A protein surface that mixes greasy side chains with charges of both signs poses an awkward problem: a binder has to cover the nonpolar parts without stranding the polar ones away from water. The site considered here, spread over helices and loops of a DUF2489 domain-containing protein from Pseudomonadota, was such a surface. All structures and binding outcomes described below were computed, not measured.

The target sequence: MGIELATLGAWVFSVITAGIAYKAAVRKHSETTKDSDKSIYVAAVTNERAKWREELRKSVAEFCMLSIESSPNIPKLLQLKIDIILRLNPRANDPAFTQRHKFDHEIRESVNAIFAAAKTSNSQVILDQVNKLEGSAQELLKQEWEKSKAEAFSGKVK

The starting minibinder, 64 residues forming two helices joined by a loop: SSPEERRLSRRLDREHRVAWDTEEAIDPDSPDYDEQLRRLLEAYRRVKRAKRDYVAQVEREAAQ

Computed backbone of the complex, before any changes:
């Protein structure tokens, strides 16, 4: 688990590094010509996506950790639920696209189930769904790794 | 939930869909590719604002 996340994190760090390079590139390009203006927008989008993905990882971990507490902080769980859902493809709720966005759908279902169960203190549902959520999140992060690798190769946002 | 909470939730859902639709419409071969990326960055900012407003409303109602 941790080795897989560390390996995935190392490959995803190319996206985070691109965010740092964006700041340096903006400064450098403002001092030179504008022949690289397109790369500035690519770096900005890549940086926002890296932040989005890193926040997904953190939000899922914290959501799971807080959901199993005996008296969960419901307002904080709601904030984390929203943060997670906003990082998922909303088309995953459309039956025509559920299989195409399988892990987005699974994460959304688990997060909603955990949140509802936390409000009623249903510990068994929470534990079962936390296990599912961790698995689905790992698969989605794997998919995001493949996307960031493709972006690094092309230098373009897809 | 309150009417205002539901209104802000619908706004958040709408901005979320717009951002993802904007991202999926990106065409690197289009002559306006840079403008498409700029619009995507603005769509991300709109989602952040909609989330902020929704969460603030929920927190207000929970504190009563």
């Amino acid at each position: 688990m941790g080795i897989e996340l560390a390996t995935l994190g190392a490959w995803v760090f190319s996206v985070i590094t691109a965010g740092i390079a964006y700041k340096a590139a903006v400064r450098k390009h403002s001092e030179t010509t504008k022949d690289s203006d397109k790369s500035i927008y690519v770096a900005a989008v890549t940086n926002e996506r890296a932040k989005w993905r890193e926040e997904l990882r953190k939000s899922v971990a914290e959501f799971c950790m807080l959901s199993i507490e005996s008296s969960p902080n419901i307002p904080k769980l709601l904030q984390l639920k929203i943060d997670i859902i906003l990082r998922l493809n909303p088309r995953a709720n459309d039956p025509a696209f559920t299989q195409r966005h399988k892990f987005d759908h699974e994460i959304r279902e688990s997060v909603n189930a955990i949140f509802a169960a936390a409000k009623t203190s249903n510990s068994q549902v929470i534990l079962d769904q936390v296990n599912k959520l961790e698995g689905s999140a790992q698969e989605l992060l794997k998919q995001e790794w493949e996307k960031s690798k493709a972006e690094a190769f092309s230098g373009k946002v897809k | 939930s309150s009417p205002e909470e539901r209104r802000l939730s619908r706004r958040l859902d709408r901005e979320h869909r717009v951002a993802w639709d904007t991202e999926e419409a990106i065409d690197p071969d289009s002559p306006d590719y840079d403008e498409q990326l700029r619009r995507l960055l603005e769509a991300y900012r709109r989602v952040k604002r909609a989330k902020r407003d929704y969460v603030a409303q929920v927190e207000r109602e929970a504190a009563q």

Each design was made by replacing binder residues in the best design so far, called the reference, and was compared with it. The starting minibinder was the first reference.

The first design carried K51I. On the binder's second helix, K51 had formed a salt bridge with the target's D83 and lain against its L86. The predicted verdict for binding was impairment. The complex could not be placed with confidence, so there were no new contacts to interpret. Isoleucine cannot pair with a carboxylate, which made the missing charge a plausible cause.

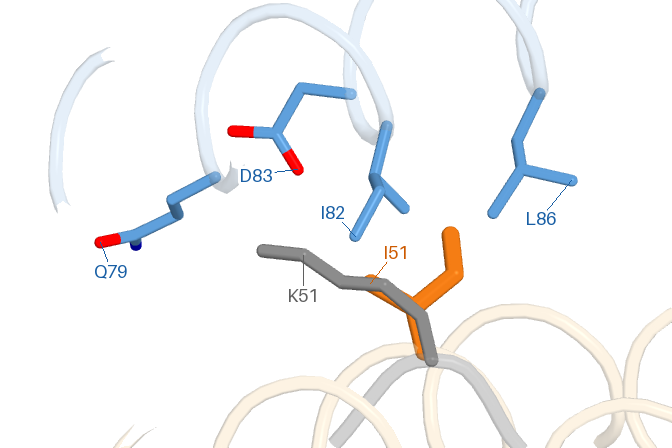
K51I near the target's Q79, I82, D83 and L86, with the old side chain in gray, the new one in orange and target residues in blue. Throughout, dashed lines are the polar contacts of just the one model drawn; the text counts only contacts that most of the models share.

D21E lengthened a first-helix aspartate that had paired with the target's R91. This form of the binder was predicted to grip the target about as tightly as the reference, and was not kept. The glutamate found no lasting partner despite having the same charge, suggesting that the original salt bridge had been worth little.

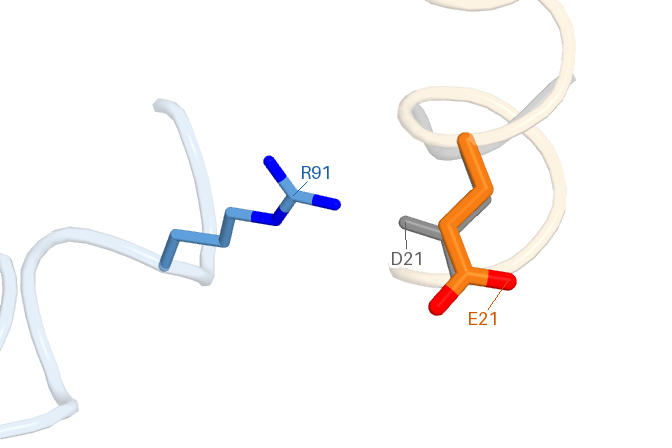
D21E beside the target's R91.

W20F changed the neighboring tryptophan, which had rested on the target's L88, N89 and P90. The expected effect on affinity was beneficial, and this design became the reference. Phenylalanine kept those contacts and added the target's R87. The smaller ring may have settled more closely against this stretch of loop and helix.

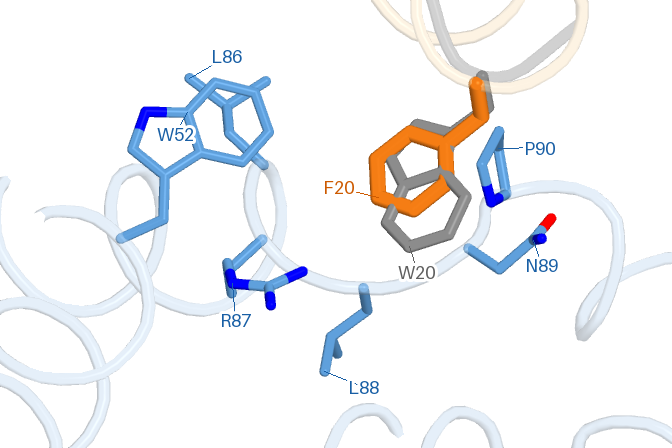
W20F with the target's W52 and L86 through P90, the old binder overlaid on the new pose.

L40M replaced a second-helix leucine that had touched the target's V45. The prediction was for impaired binding. Methionine made no stable contact, and the whole binder shifted: its E23 left the target's R49 and its P28 left K156, while its D29 gained a salt bridge to the target's K38. The cost may have come from this repositioning more than from the local change.

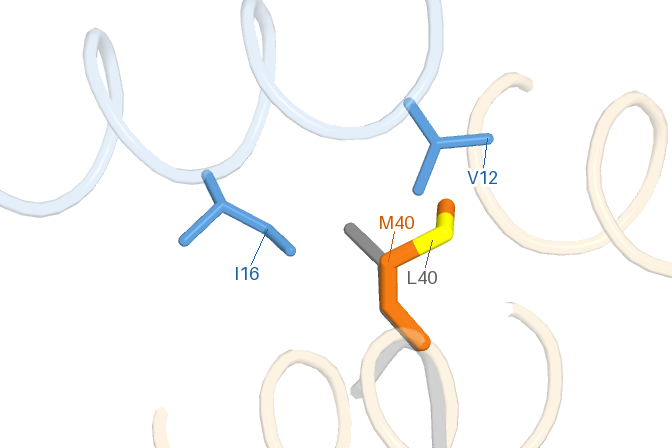
L40M with the target's V12 and I16, the old binder overlaid on the new pose.

K48R exchanged one positive side chain for another where the binder's second helix had formed a salt bridge with the target's E48. The K48R form was predicted to hold the target less tightly. The bridge survived, but the binder's Y44 lost touch with the target's W52, and its E24 gained a backbone hydrogen bond to the target's K158. Arginine's broader tip perhaps disturbed the nearby packing. Preserving a charge did not guarantee preserving the fit.

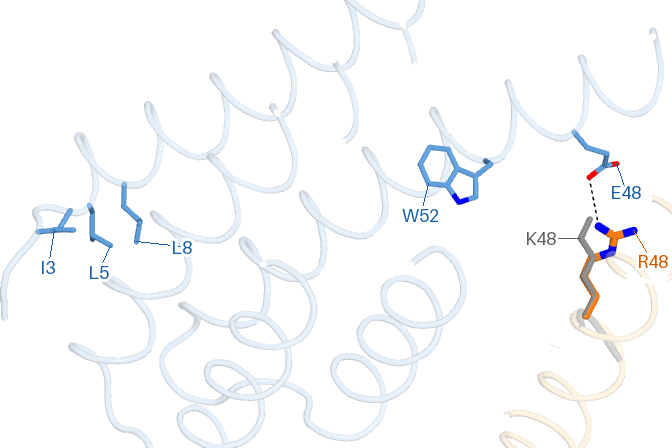
K48R with the target's I3, L5, L8, E48 and W52.

A19V enlarged a first-helix alanine that had made no consistent contact with the target. The expected effect on affinity was strongly beneficial, and the design became the reference. Valine itself only grazed the target's W52, too little to explain so large a gain. Elsewhere, the binder's H16 now lay against the target's I85, and its I26 against V157, so the added bulk may have acted indirectly by adjusting how the binder sat.

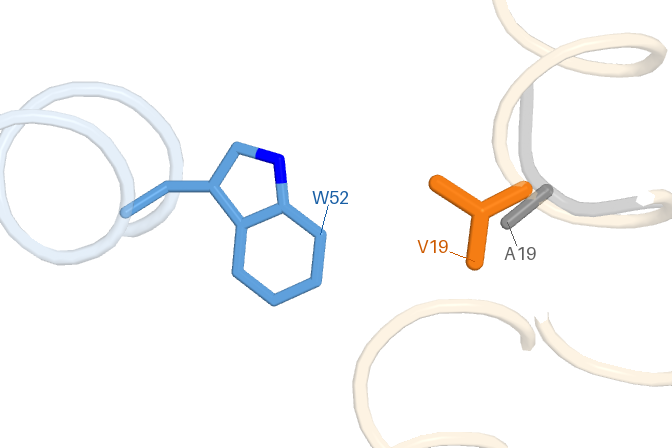
A19V beside the target's W52.

L41N put an amide in place of a second-helix leucine that had nestled among the target's Y41, A44 and V45. The predicted verdict was severe impairment. Asparagine still touched A44 and formed hydrogen bonds to the backbone of Y41 and V45, while the binder's H16 lost its hold on the target's I85. The new bonds were probably poor compensation for uncovering a nonpolar patch, since an amide must give up bonds to water to make them.

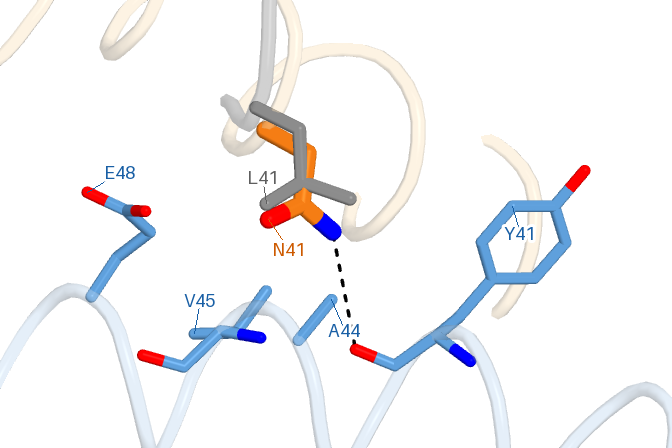
L41N with the target's Y41, A44, V45 and E48.

F20P replaced the phenylalanine lying along the target's R87 through P90. This form was predicted to grip just about as tightly, and the reference stayed. Proline touched the target's N89, P90 and R91. The binder's E24 gained a salt bridge to R91, while its H16 and I26 lost the contacts that had arrived with A19V. Proline usually strains a helix, so the tolerance was surprising; its compact ring and the rearranged contacts may have offset the losses.

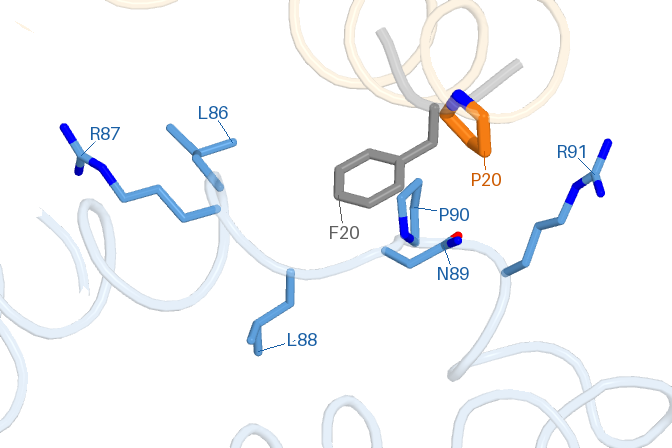
F20P with the target's L86 through R91.

H16I removed a first-helix histidine that had hydrogen-bonded to the backbone of the target's I85, L86 and L88 and leaned on I85, L86 and P90. The expected effect on affinity was strongly detrimental. Isoleucine touched the target's W52 and L86, but its side chain could make no hydrogen bonds. The binder's K51 also lost D83 and L86, and its Y54 lost I82. Histidine had probably anchored both binder helices by satisfying exposed backbone groups where a target helix ended.

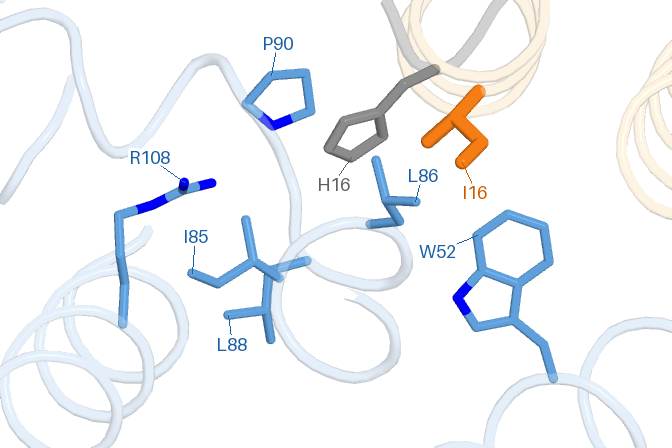
H16I with the target's W52, I85, L86, L88, P90 and R108.

K51R changed the lysine that had paired with the target's D83 and rested on L86. Here the predicted verdict was improvement, and the design became the reference. Arginine retained both interactions, and the binder's F20 gained contact with the target's W52. A guanidinium group can engage both oxygens of a carboxylate, which may have suited D83. The same exchange had been unfavorable at binder position 48, so its value depended on the surroundings.

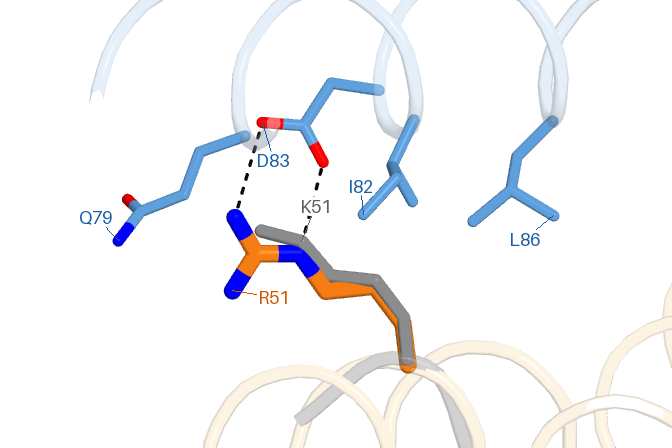
K51R with the target's Q79, I82, D83 and L86.

D21Y/V58I/E59Y changed both binder helices at once. D21 had paired with the target's R91, V58 had only brushed L78, and E59 had hydrogen-bonded to Q79. This form was predicted to grip more tightly and became the reference. The binder's Y21 lay against R91 and its I58 made fuller contact with L78. Its Y59 retained a hydrogen bond to Q79 while covering P75 and Q79, and its A62 also reached P75. The larger side chains plausibly buried more surface, but none could be credited separately.

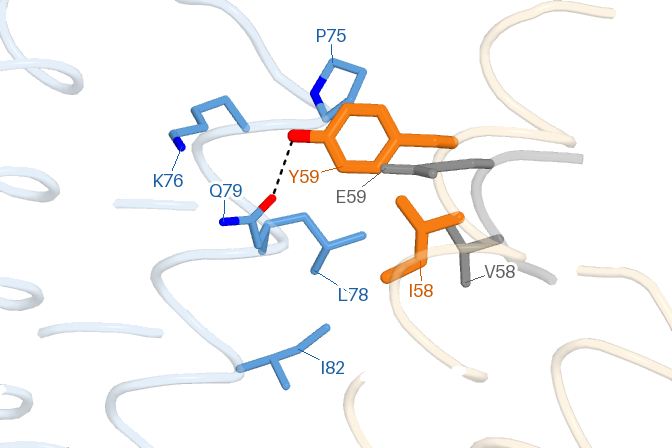
E59Y and V58I with the target's P75, K76, L78, Q79 and I82.

F20M put a flexible chain in place of the ring that had rested on the target's R87 through P90. The expected effect on affinity was strongly detrimental. Methionine left that stretch and touched only R91, while the binder's E23 lost its packing against the target's R49. Since phenylalanine and proline had both stayed against N89 and P90, a compact, rigid shape seemed to matter more here than greasiness alone.

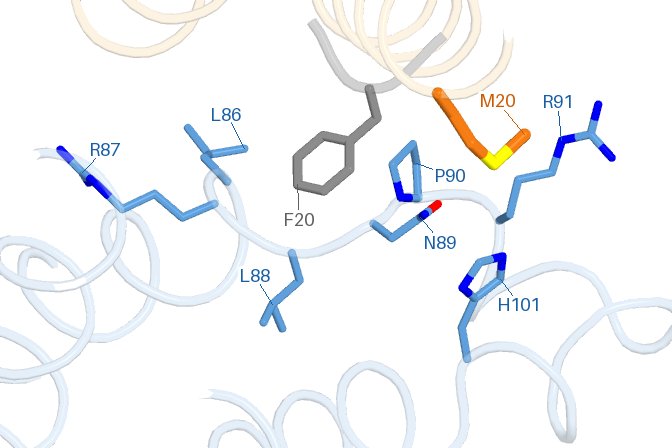
F20M with the target's L86 through R91 and H101.

I26W/P28E/L37V altered the binder's loop and the early part of its second helix. I26 had touched the target's V157 and made a backbone hydrogen bond to K158, P28 had lain against K156 and K158, and L37 had sat among Y41, V42, V45 and V157. Binding was predicted to be severely impaired. The binder's W26 still engaged V157 and K158, but its E28 only skimmed the target's tail, its V37 reached only Y41, and its D34 lost the target's S39 and Y41. Thinner nonpolar packing and a less rigid loop were both plausible causes, which this design could not separate.

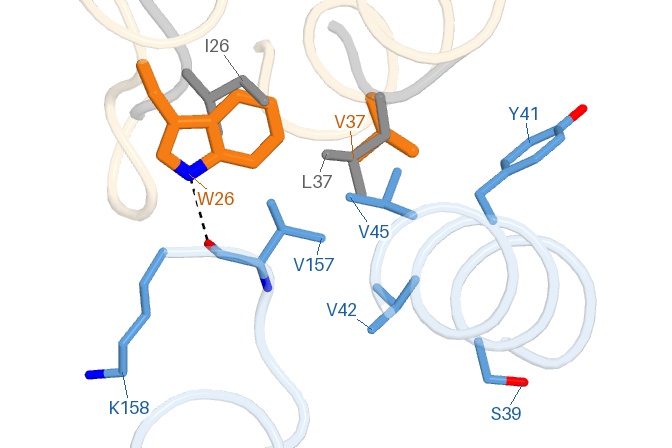
L37V and I26W with the target's S39, Y41, V42, V45, V157 and K158.

R51E reversed the charge of the binder residue that had paired with the target's D83 and touched L86. The R51E form was predicted to grip less tightly. Glutamate kept the L86 contact and found a salt bridge with the target's R87, but placed its negative charge close to D83. Together with K51I and K51R, this suggested that the position needed to complement D83, and that R87 was an inadequate substitute.

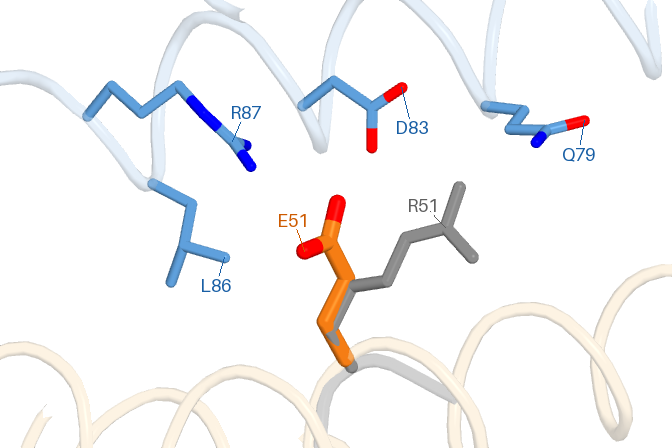
R51E with the target's Q79, D83, L86 and R87.

L12I moved the branch point of a first-helix leucine that had touched the target's L86. No appreciable effect on affinity was expected, and the leucine was retained. Isoleucine made the same contact, so either nonpolar shape apparently served.

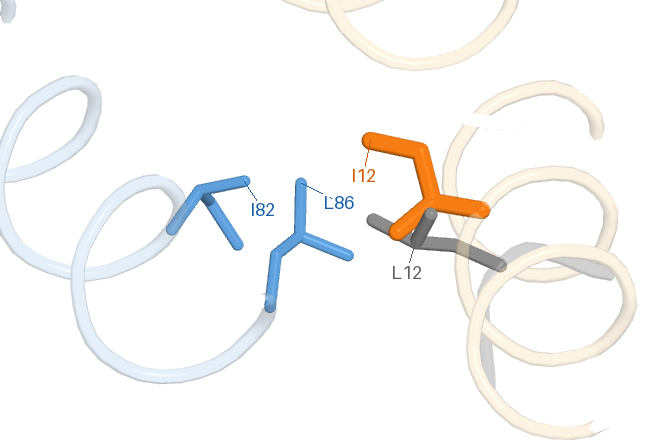
L12I with the target's I82 and L86.

D34N neutralized an aspartate, early in the binder's second helix, that had hydrogen-bonded to the target's S39 and lain against Y41. The predicted verdict was no change, and the reference stood. Asparagine preserved both interactions, implying that the negative charge was dispensable.

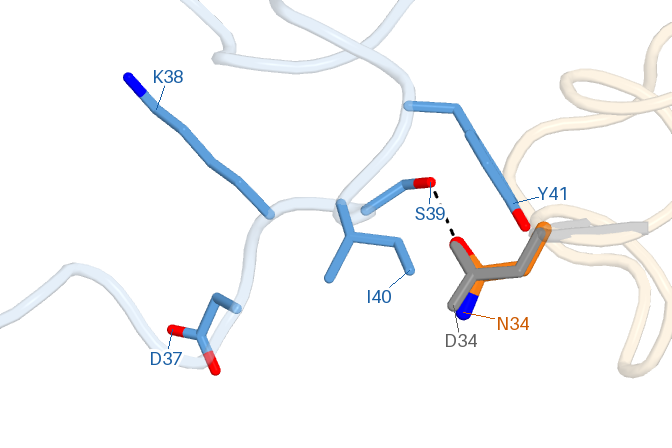
D34N with the target's D37, K38, S39, I40 and Y41.

L40V shortened the binder leucine that had touched the target's V45. This form was predicted to hold on about as tightly, and was not carried forward. Valine had no consistent target contact. Because methionine had also lost V45 but fared worse, that contact alone probably mattered little, and the shifted pose remained the likelier explanation for L40M.

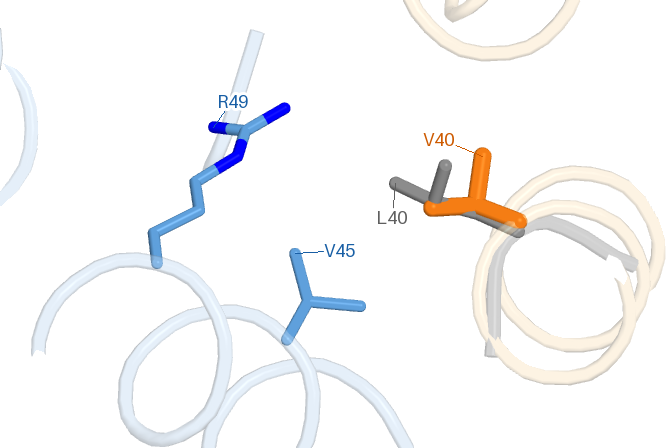
L40V with the target's V45 and R49.

D34Y placed an aromatic ring where the binder's aspartate had engaged the target's S39 and Y41. No effect on affinity was expected, so the aspartate stayed. Tyrosine gave up both interactions and leaned on the target's K38 instead. Along with D34N, this pointed to a permissive position at the rim of the interface.

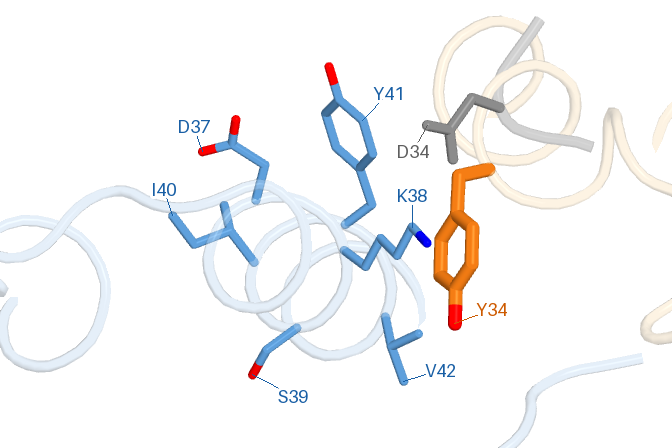
D34Y with the target's D37 through V42.

Y54F removed the hydroxyl from a second-helix tyrosine that had rested on the target's I82. The prediction was unchanged binding, and the reference was kept. Phenylalanine covered I82 too, suggesting that the ring supplied the useful contact. The binder's I26 lost the target's V157, as it had in several other neutral designs, so that contact by itself seemed a poor guide to the outcome.

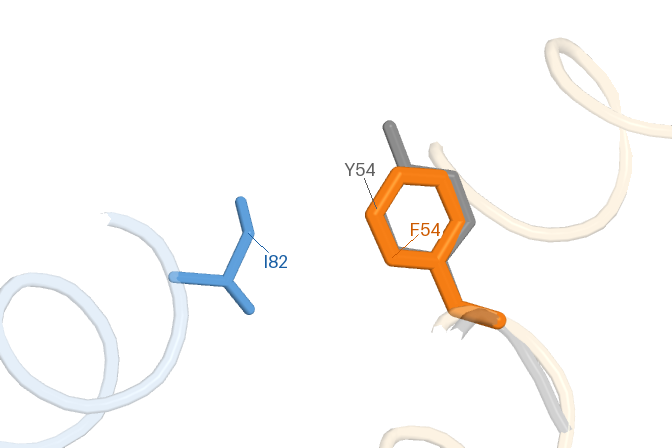
Y54F beside the target's I82.

The best design overall was therefore the reference established by D21Y/V58I/E59Y, which also carried A19V, W20F and K51R. It was predicted to bind far better than the starting minibinder, with a confidently modelled interface.

Its sequence: SSPEERRLSRRLDREHRVVFYTEEAIDPDSPDYDEQLRRLLEAYRRVKRARRDYVAQIYREAAQ

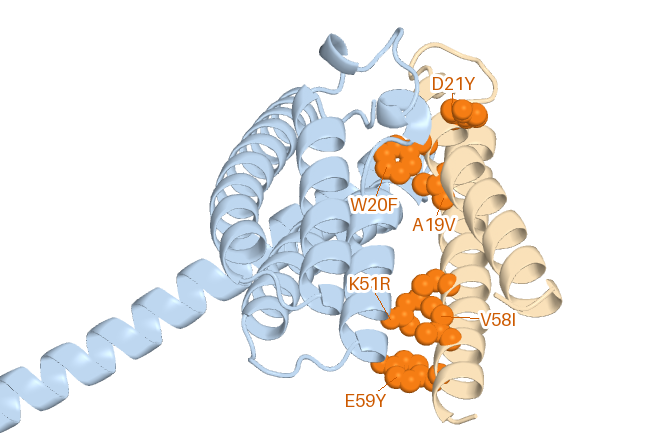
The whole final complex, with the target in pale blue, the binder in pale orange and the side chains that differed from the start as orange spheres.

Taken together, the predictions favored a binder that met the target's I85 through P90 with specific chemistry: a hydrogen-bonding histidine at binder position 16 for the exposed backbone, and a compact ring at 20, with phenylalanine preferred to tryptophan and proline tolerated. Valine at 19 was strongly favored over alanine, probably indirectly. On the second helix, they favored leucine at 41 against the target's Y41, A44 and V45, lysine at 48 opposite the target's E48, and a positive side chain at 51, preferably arginine, opposite D83.

The binder's Y21, I58 and Y59, reaching the target's R91, L78, P75 and Q79, were supported only as a set, as was keeping its I26, P28 and L37. Binder positions 12, 34 and 54 tolerated the replacements tried, and 40 accepted valine. The predictions argued against methionine at 20 or 40, arginine at 48, an uncharged or acidic residue at 51, and above all against trading the hydrogen bonds at 16 for nonpolar bulk or the nonpolar packing at 41 for hydrogen bonds.